# Reshaping a minibinder for a Pseudomonas acyl carrier protein

The starting design is a helical minibinder of 94 residues, directed against an acyl carrier protein from Pseudomonas.

Target sequence: MLTQTCPTFSAGELSRWLATRIADYVNLPLDAIEPDVPLSEYGLDSVYALTLVGEVGTHLGMAVDPTVIWDFPTLRTLAQALASNAGSC

Starting design: SAEMRRRIRALAERYKAEYAGAQSEREAIMLYVVVVLLEAELDEEEGDRLLSEAIERVRAHIRAARRAGDRRLYRRLRRYLDALRDERERRRRQ

Predicted structure:
């Protein structure tokens, strides 16, 4: 019997959550965060990117490779990668 | 901000603990780079030195990966190097 004790977030919910956090980090309105723009273009430095991934791990209750943001540098790809990992929780 | 610093400190401590239990050199260098990036943000006086030291250490690992013909490791190490250099440059502009 599989038990889902981890988050209820889908890729879409993760995308919205991430966008909110990114907008706050870089001081932009939420609607300025677009799914296919590399996050570095918003000025998200490596320390804030690592902090974002760490907060995702806490939020989802799962271990997350802290370097995933470097492999999946857009909101869409990052959210999809994280949702795939959350599915195996 | 004080809240952001608390978040960074908490993450740094978590990754230091994972570093102590690392079971491969690849995992250890990844965690080392992550810890350095977080610690450099917390330590304004030593941050540049920490980043410069990590840059040199990662360069040594890049040379070893090139000698071994390990292209996947080489590419990962290059990404670590770029992140460290970008952070050091950002600090120097501020």
């Amino acid at each position: 019997m599989l038990t889902q004790t981890c988050p209820t977030f889908s890729a879409g919910e993760l995308s919205r959550w991430l966008a909110t956090r990114i907008a706050d980090y870089v001081n932009l309105p939420l609607d300025a965060i677009e799914p296919d723009v590399p996050l570095s273009e918003y000025g998200l430095d490596s320390v804030y990117a690592l902090t974002l991934v760490g907060e995702v791990g806490t939020h989802l209750g799962m271990a997350v490779d802290p370097t995933v943001i470097w492999d999946f540098p857009t909101l869409r790809t990052l959210a999809q990668a994280l949702a795939s990992n959350a599915g195996s929780c | 901000s004080a809240e952001m610093r608390r978040r960074i400190r908490a993450l740094a401590e978590r990754y230091k603990a994972e570093y102590a239990g690392a079971q491969s050199e690849r995992e250890a260098i990844m965690l080392y780079v992550v810890v350095v990036l977080l610690e450099a943000e917390l330590d304004e006086e030593e941050g540049d030195r920490l980043l410069s030291e990590a840059i040199e250490r990662v360069r040594a690992h890049i040379r070893a990966a090139r000698r071994a013909g390990d292209r996947r490791l080489y590419r990962r190490l290059r990404r670590y190097l770029d992140a460290l250099r970008d952070e050091r440059e950002r600090r120097r502009r501020q």

All structures and outcomes described here are computed predictions, untested by experiment.

The binder's helix 1 lies along target Val47, Tyr48 and Thr51 and reaches target Pro66. Helix 2 covers a hydrophobic patch formed by target Leu50, Pro66 and Trp70. Helix 4 also meets that tryptophan, along with the acidic target residues Asp45 and Asp71.

Each variant is made from and compared with the reference, the best design so far. Mutations are always in the binder, and target residues are marked as such.

## 1. L38I + R76Y

Leu38 rests against target Leu50, while Arg76 grazes target Asp65 and Thr67. With both replaced, predicted affinity falls sharply, and the starting design remains the reference. The binder can no longer be placed reliably, so contacts cannot show which mutation is responsible.

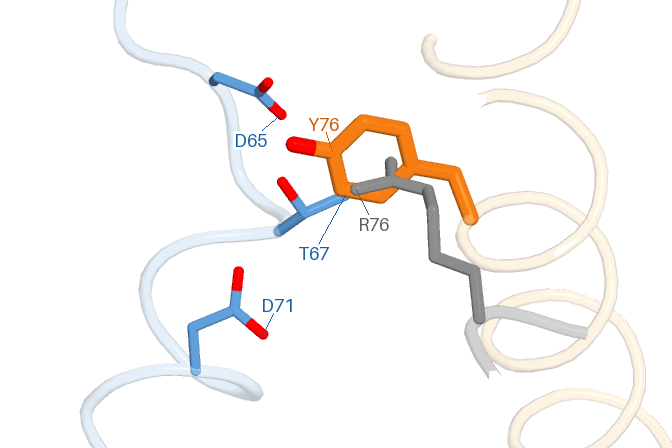
R76Y near target Asp65, Thr67 and Asp71, with the old side chain gray, the new one orange and target residues blue. The close-ups each come from a single predicted structure, whose polar contacts are dashed; only those that persist from model to model count as bonds in the text.

## 2. Y15I

Tyr15, on helix 1, leans on target Pro66. Isoleucine leaves predicted affinity about the same and is not kept. Ile15 only brushes the proline, but Arg14 gains a hydrogen bond to the backbone of target Gly54, which may offset the lost packing.

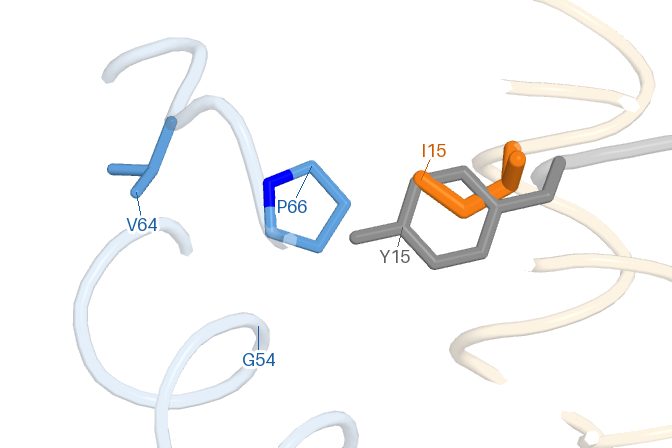
Y15I with target Gly54, Val64 and Pro66.

## 3. Y80R

Tyr80, on helix 4, lies against target Trp70. Predicted affinity rises sharply with arginine, and this variant becomes the reference.

Arg80 keeps the tryptophan contact and adds a salt bridge to target Asp71, while Val34 now reaches target Trp70 too. Arginine probably suits this spot because its long side chain can lie along an aromatic ring while presenting a positive charge to the neighboring acid.

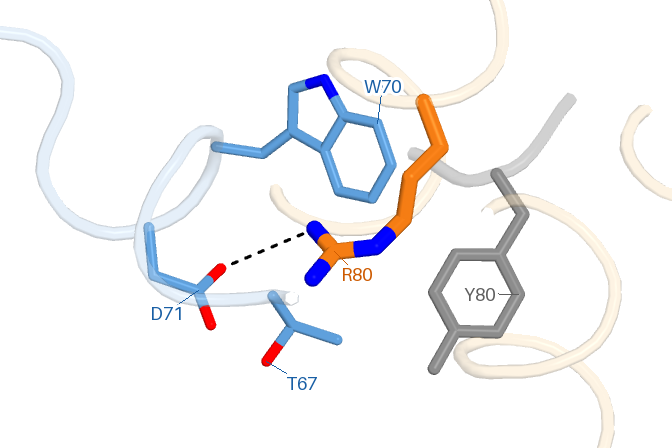
Y80R with target Thr67, Trp70 and Asp71.

## 4. Y15F + A83G

Tyr15 contacts target Pro66, and Ala83, on helix 4, contacts target Trp70. Predicted affinity falls, so the pair is dropped. Phe15 still meets the proline, but Gly83 hardly reaches the tryptophan. Losing alanine's methyl group and helix-forming tendency is a plausible cause, though the mutations are not separated.

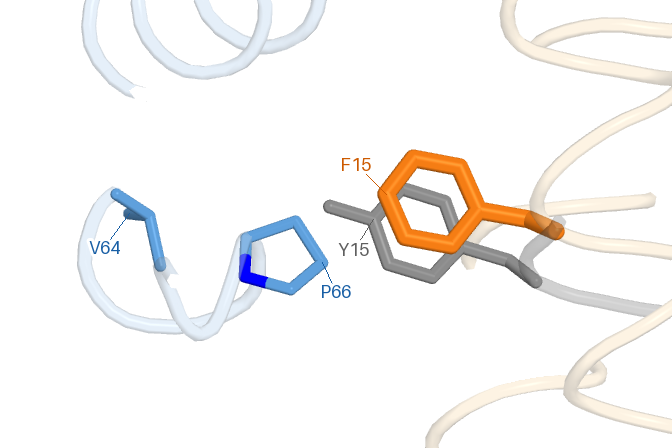
Y15F beside target Val64 and Pro66.

## 5. R76L + A83Q

In the reference, Arg76 forms a salt bridge with target Asp71, and Ala83 sits against target Trp70. The result is a large fall in predicted affinity, and the reference stands. Leu76 makes no lasting target contact. Gln83 stays on the tryptophan, but Arg79 loses its contact with that ring. The missing salt bridge, crowding by glutamine, or both may be responsible.

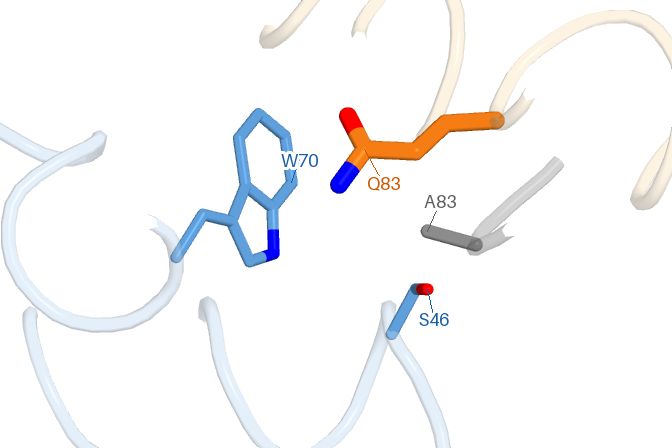
A83Q beside target Ser46 and Trp70.

## 6. Y15L

Leucine replaces the ring of Tyr15 against target Pro66. Predicted affinity falls, and tyrosine stays. Leu15 only skims the proline, and Arg76 and Arg80 lose their salt bridges to target Asp71. Isoleucine was tolerated before Y80R, so the cost here may come from these distant changes as much as from losing the ring.

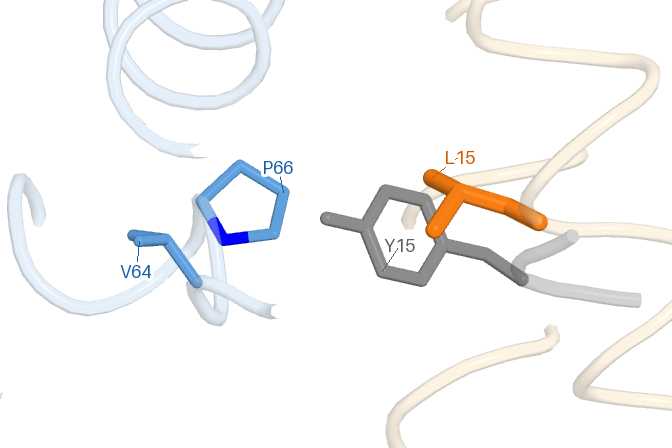
Y15L with target Val64 and Pro66.

## 7. L37W + E87G

Leu37, on helix 2, touches target Leu50 and Trp70, while Glu87 sits near the like-charged target Asp45. Predicted affinity falls steeply, and neither mutation is kept. No dependable binding arrangement emerges. Tryptophan may be too bulky, or glycine may loosen helix 4, but there are no contacts to support either idea.

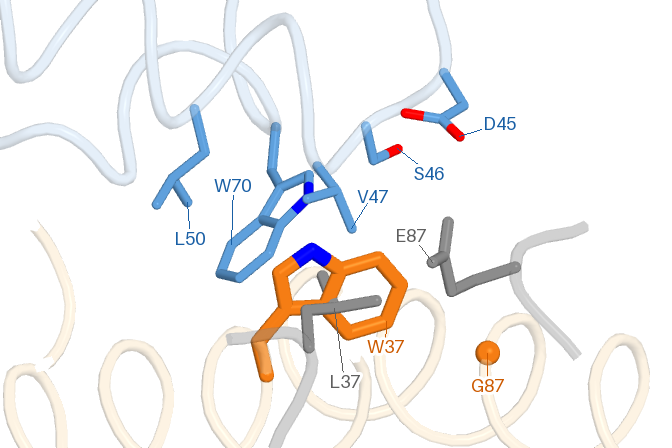
L37W + E87G with target Asp45, Ser46, Val47, Leu50 and Trp70.

## 8. L38R + R90N

Leu38 meets target Leu50, and Arg90 lies against target Asp45. This pair is discarded after a large fall in predicted affinity. The binder's position becomes uncertain, leaving no contacts to interpret. Putting a charge against a hydrophobic residue could be costly, as could removing a positive charge beside an acid.

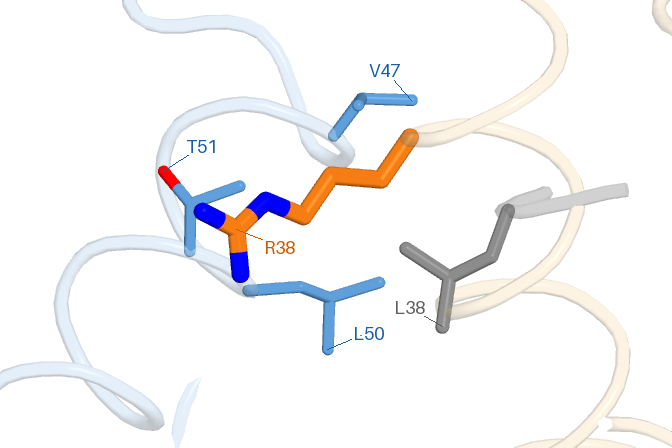
L38R with target Val47, Leu50 and Thr51, the variant superimposed on the earlier design's pose.

## 9. V34A

Val34, on helix 2, nestles among target Leu50, Pro66 and Trp70. When it shrinks to alanine, predicted affinity falls, so valine is retained. Ala34 still touches the leucine and tryptophan but misses the proline. It probably leaves the patch underfilled, despite new contacts elsewhere, such as Leu11 against target Leu50.

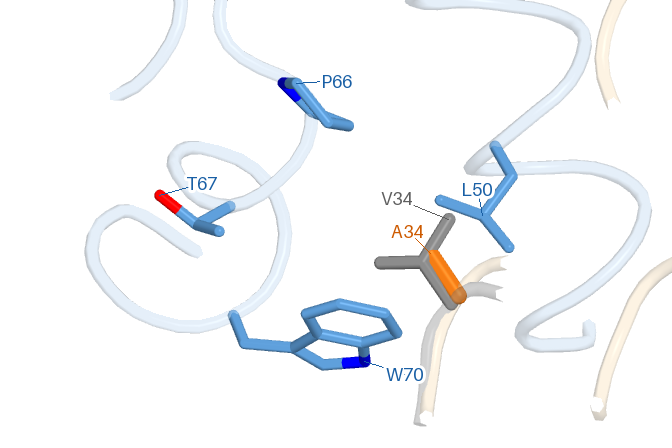
V34A among target Leu50, Pro66, Thr67 and Trp70.

## 10. L37V + L38R

Both leucines contact target Leu50, and Leu37 also reaches target Trp70. Predicted affinity falls far below that of the reference, which is unchanged. The variant has no reliable placement on the target. Both variants carrying L38R behave this way, which casts suspicion on the arginine without isolating it.

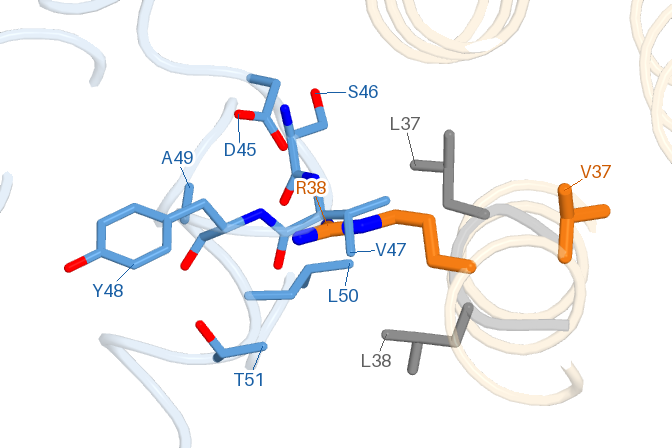
L37V + L38R superimposed on the earlier design's pose, with target residues Asp45 through Thr51.

## 11. L37I

Leu37, against target Leu50 and Trp70, is exchanged for its isomer. Predicted affinity rises, and L37I joins Y80R in the reference.

Ile37 keeps target Trp70 but trades target Leu50 for target Ser46 and Val47. Glu87 also settles against that serine and hydrogen bonds to its backbone. With size and hydrophobicity nearly unchanged, the gain likely comes from shape: branching closer to the backbone may seat the binder better here.

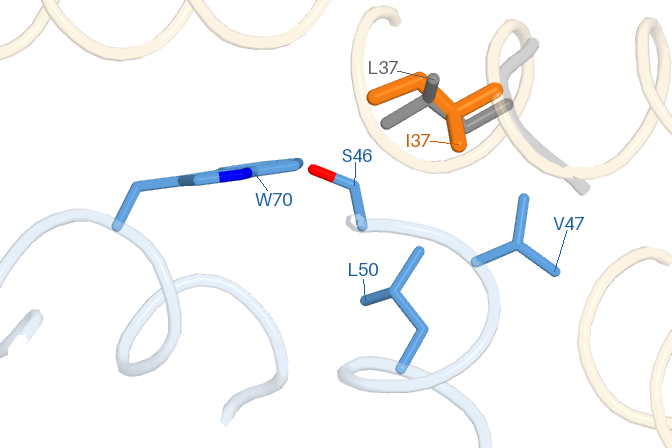
L37I with target Ser46, Val47, Leu50 and Trp70.

## 12. R79Q + A83M

Arg79 and Ala83 both touch target Trp70, and the arginine hydrogen bonds to the backbone of target Asp71. A steep fall in predicted affinity rules the pair out. Gln79 has only glancing contact with those residues. Met83 reaches target Thr67 and Trp70, while Val33 and Val34 lose the tryptophan. Methionine may wedge helix 2 away, although losing the arginine could matter as much.

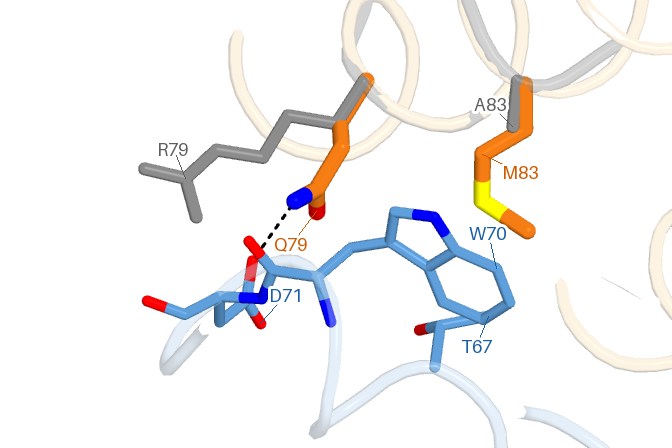
R79Q + A83M with target Thr67, Trp70 and Asp71, the old binder superimposed on the new pose.

## 13. R7E + M30D

Arg7, on helix 1, forms a salt bridge with target Glu55, and Met30, on helix 2, just grazes target Thr67. Predicted affinity rises, and both mutations enter the reference.

Glu7 touches target Thr51, Asp30 sits more closely against target Thr67, and Arg79 and Arg90 gain salt bridges to target Asp71 and Asp45, respectively. These gains may outweigh placing Glu7 near the like-charged target Glu55. This variant alone cannot assign credit to either mutation.

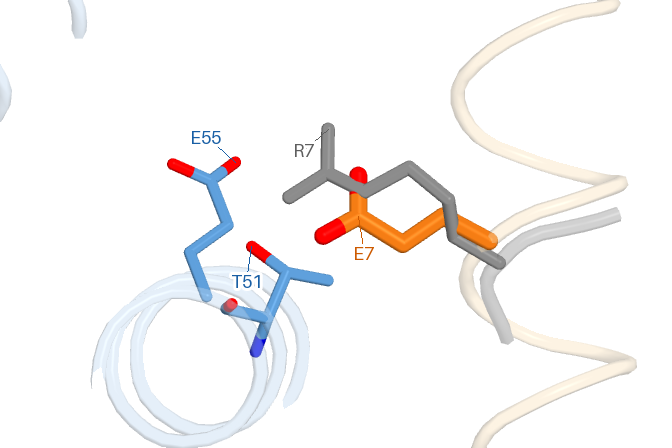
R7E with target Thr51 and Glu55.

## 14. D30M + L73R

Asp30, against target Thr67, reverts to methionine, and Leu73, which has no consistent target contact, becomes arginine. Predicted affinity falls, and the reference holds. Met30 only brushes target Thr67 and Trp70, Arg73 finds no stable partner on the target, and Arg90 loses its salt bridge. This suggests that Asp30 is useful, though L73R may carry its own cost.

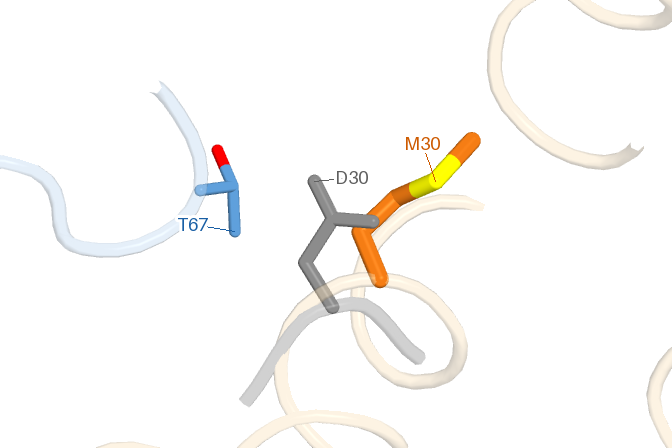
D30M beside target Thr67.

## 15. E41F + A83L

Glu41, on helix 2, rests on target Val47, and Ala83 on target Trp70. Predicted affinity falls sharply, so both stay as they were. The new side chains keep the same partners, but Glu87 loses its contact and backbone hydrogen bond with target Ser46. Extra bulk at either position may prop the surfaces apart.

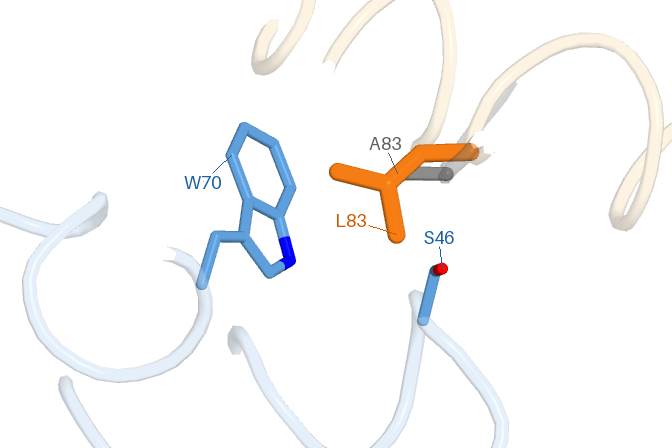
A83L with target Ser46 and Trp70.

## 16. I37Y

In the current reference, Ile37 contacts target Ser46 and Trp70. Tyrosine brings a large fall in predicted affinity and is rejected. Tyr37 touches the same residues, yet Glu87 again loses its hold on target Ser46. The ring is probably too large to let helix 4 approach closely.

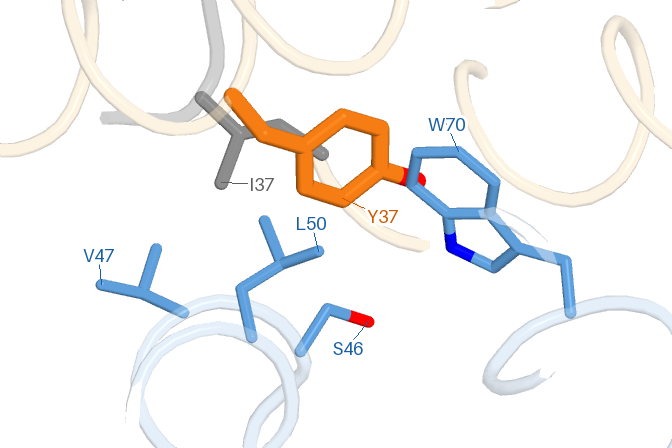
I37Y with target Ser46, Val47, Leu50 and Trp70.

## 17. Y15K + D30E

Tyr15 and Asp30 meet the adjacent target residues Pro66 and Thr67. Predicted affinity falls, and the pair is set aside. Lys15 still reaches the proline, but Glu30 scarcely touches the threonine. Val34 also loses target Pro66, and Arg90 its salt bridge. Either the flexible lysine or the longer acid could be loosening the fit.

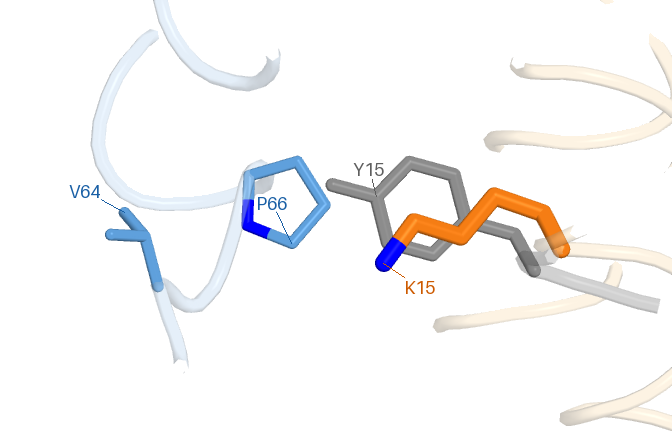
Y15K beside target Val64 and Pro66.

## 18. I37R

Arginine takes the place of Ile37 against target Ser46 and Trp70. Predicted affinity falls steeply, and isoleucine remains. Arg37 hydrogen bonds to the serine and touches target Val47 and Leu50, but leaves the tryptophan, while Glu87 loses its own bond to the serine. A long, charged side chain seems poorly matched to this largely hydrophobic space.

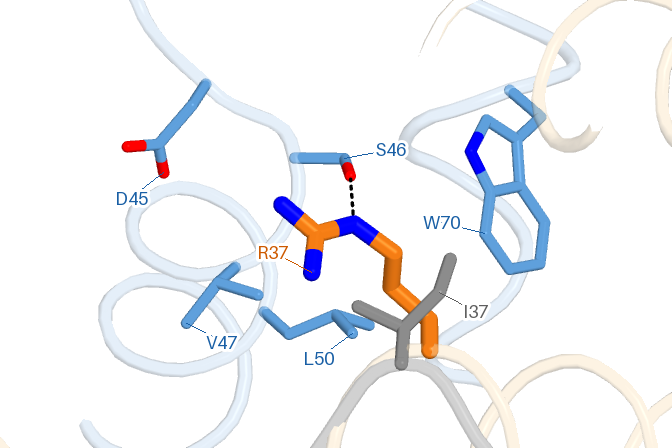
I37R with target Asp45, Ser46, Val47, Leu50 and Trp70.

## What this target wants from a binder

The best design is variant 13, which carries R7E + M30D + L37I + Y80R. Its predicted affinity is far above that of the starting design, and its interface is modelled with confidence.

Final design: SAEMRREIRALAERYKAEYAGAQSEREAIDLYVVVVILEAELDEEEGDRLLSEAIERVRAHIRAARRAGDRRLYRRLRRRLDALRDERERRRRQ

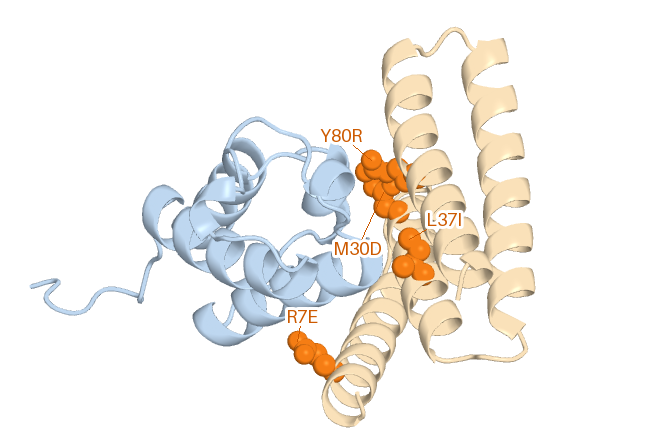
The whole final complex, with the target pale blue, the binder pale orange and side chains that differ from the start as orange spheres.

The predictions favor a binder that surrounds target Trp70 with compact hydrophobic side chains, here Val33, Val34, Ile37 and Ala83, and offers positive charge to the adjacent target Asp71 through Arg79 and Arg80. Single mutations give the clearest evidence: arginine over tyrosine at position 80, valine over alanine at 34, and isoleucine over leucine, tyrosine or arginine at 37.

Around this core, the favored design keeps Leu38 on target Leu50 and Tyr15 on target Pro66, although isoleucine at 15 was tolerated in the starting design. Glu87 bonds to the backbone of target Ser46, and Arg90 pairs with target Asp45. Glu7 and Asp30 are favored together, so a nearby like charge need not disqualify a residue.

The predictions argue against bulky or positively charged side chains at 37, and against changes that pull Glu87 from target Ser46. Predicted affinity also falls in every variant that replaces Leu38 or Ala83. Those replacements always come with a second mutation, but keeping leucine at 38 and alanine at 83 is the better-supported choice.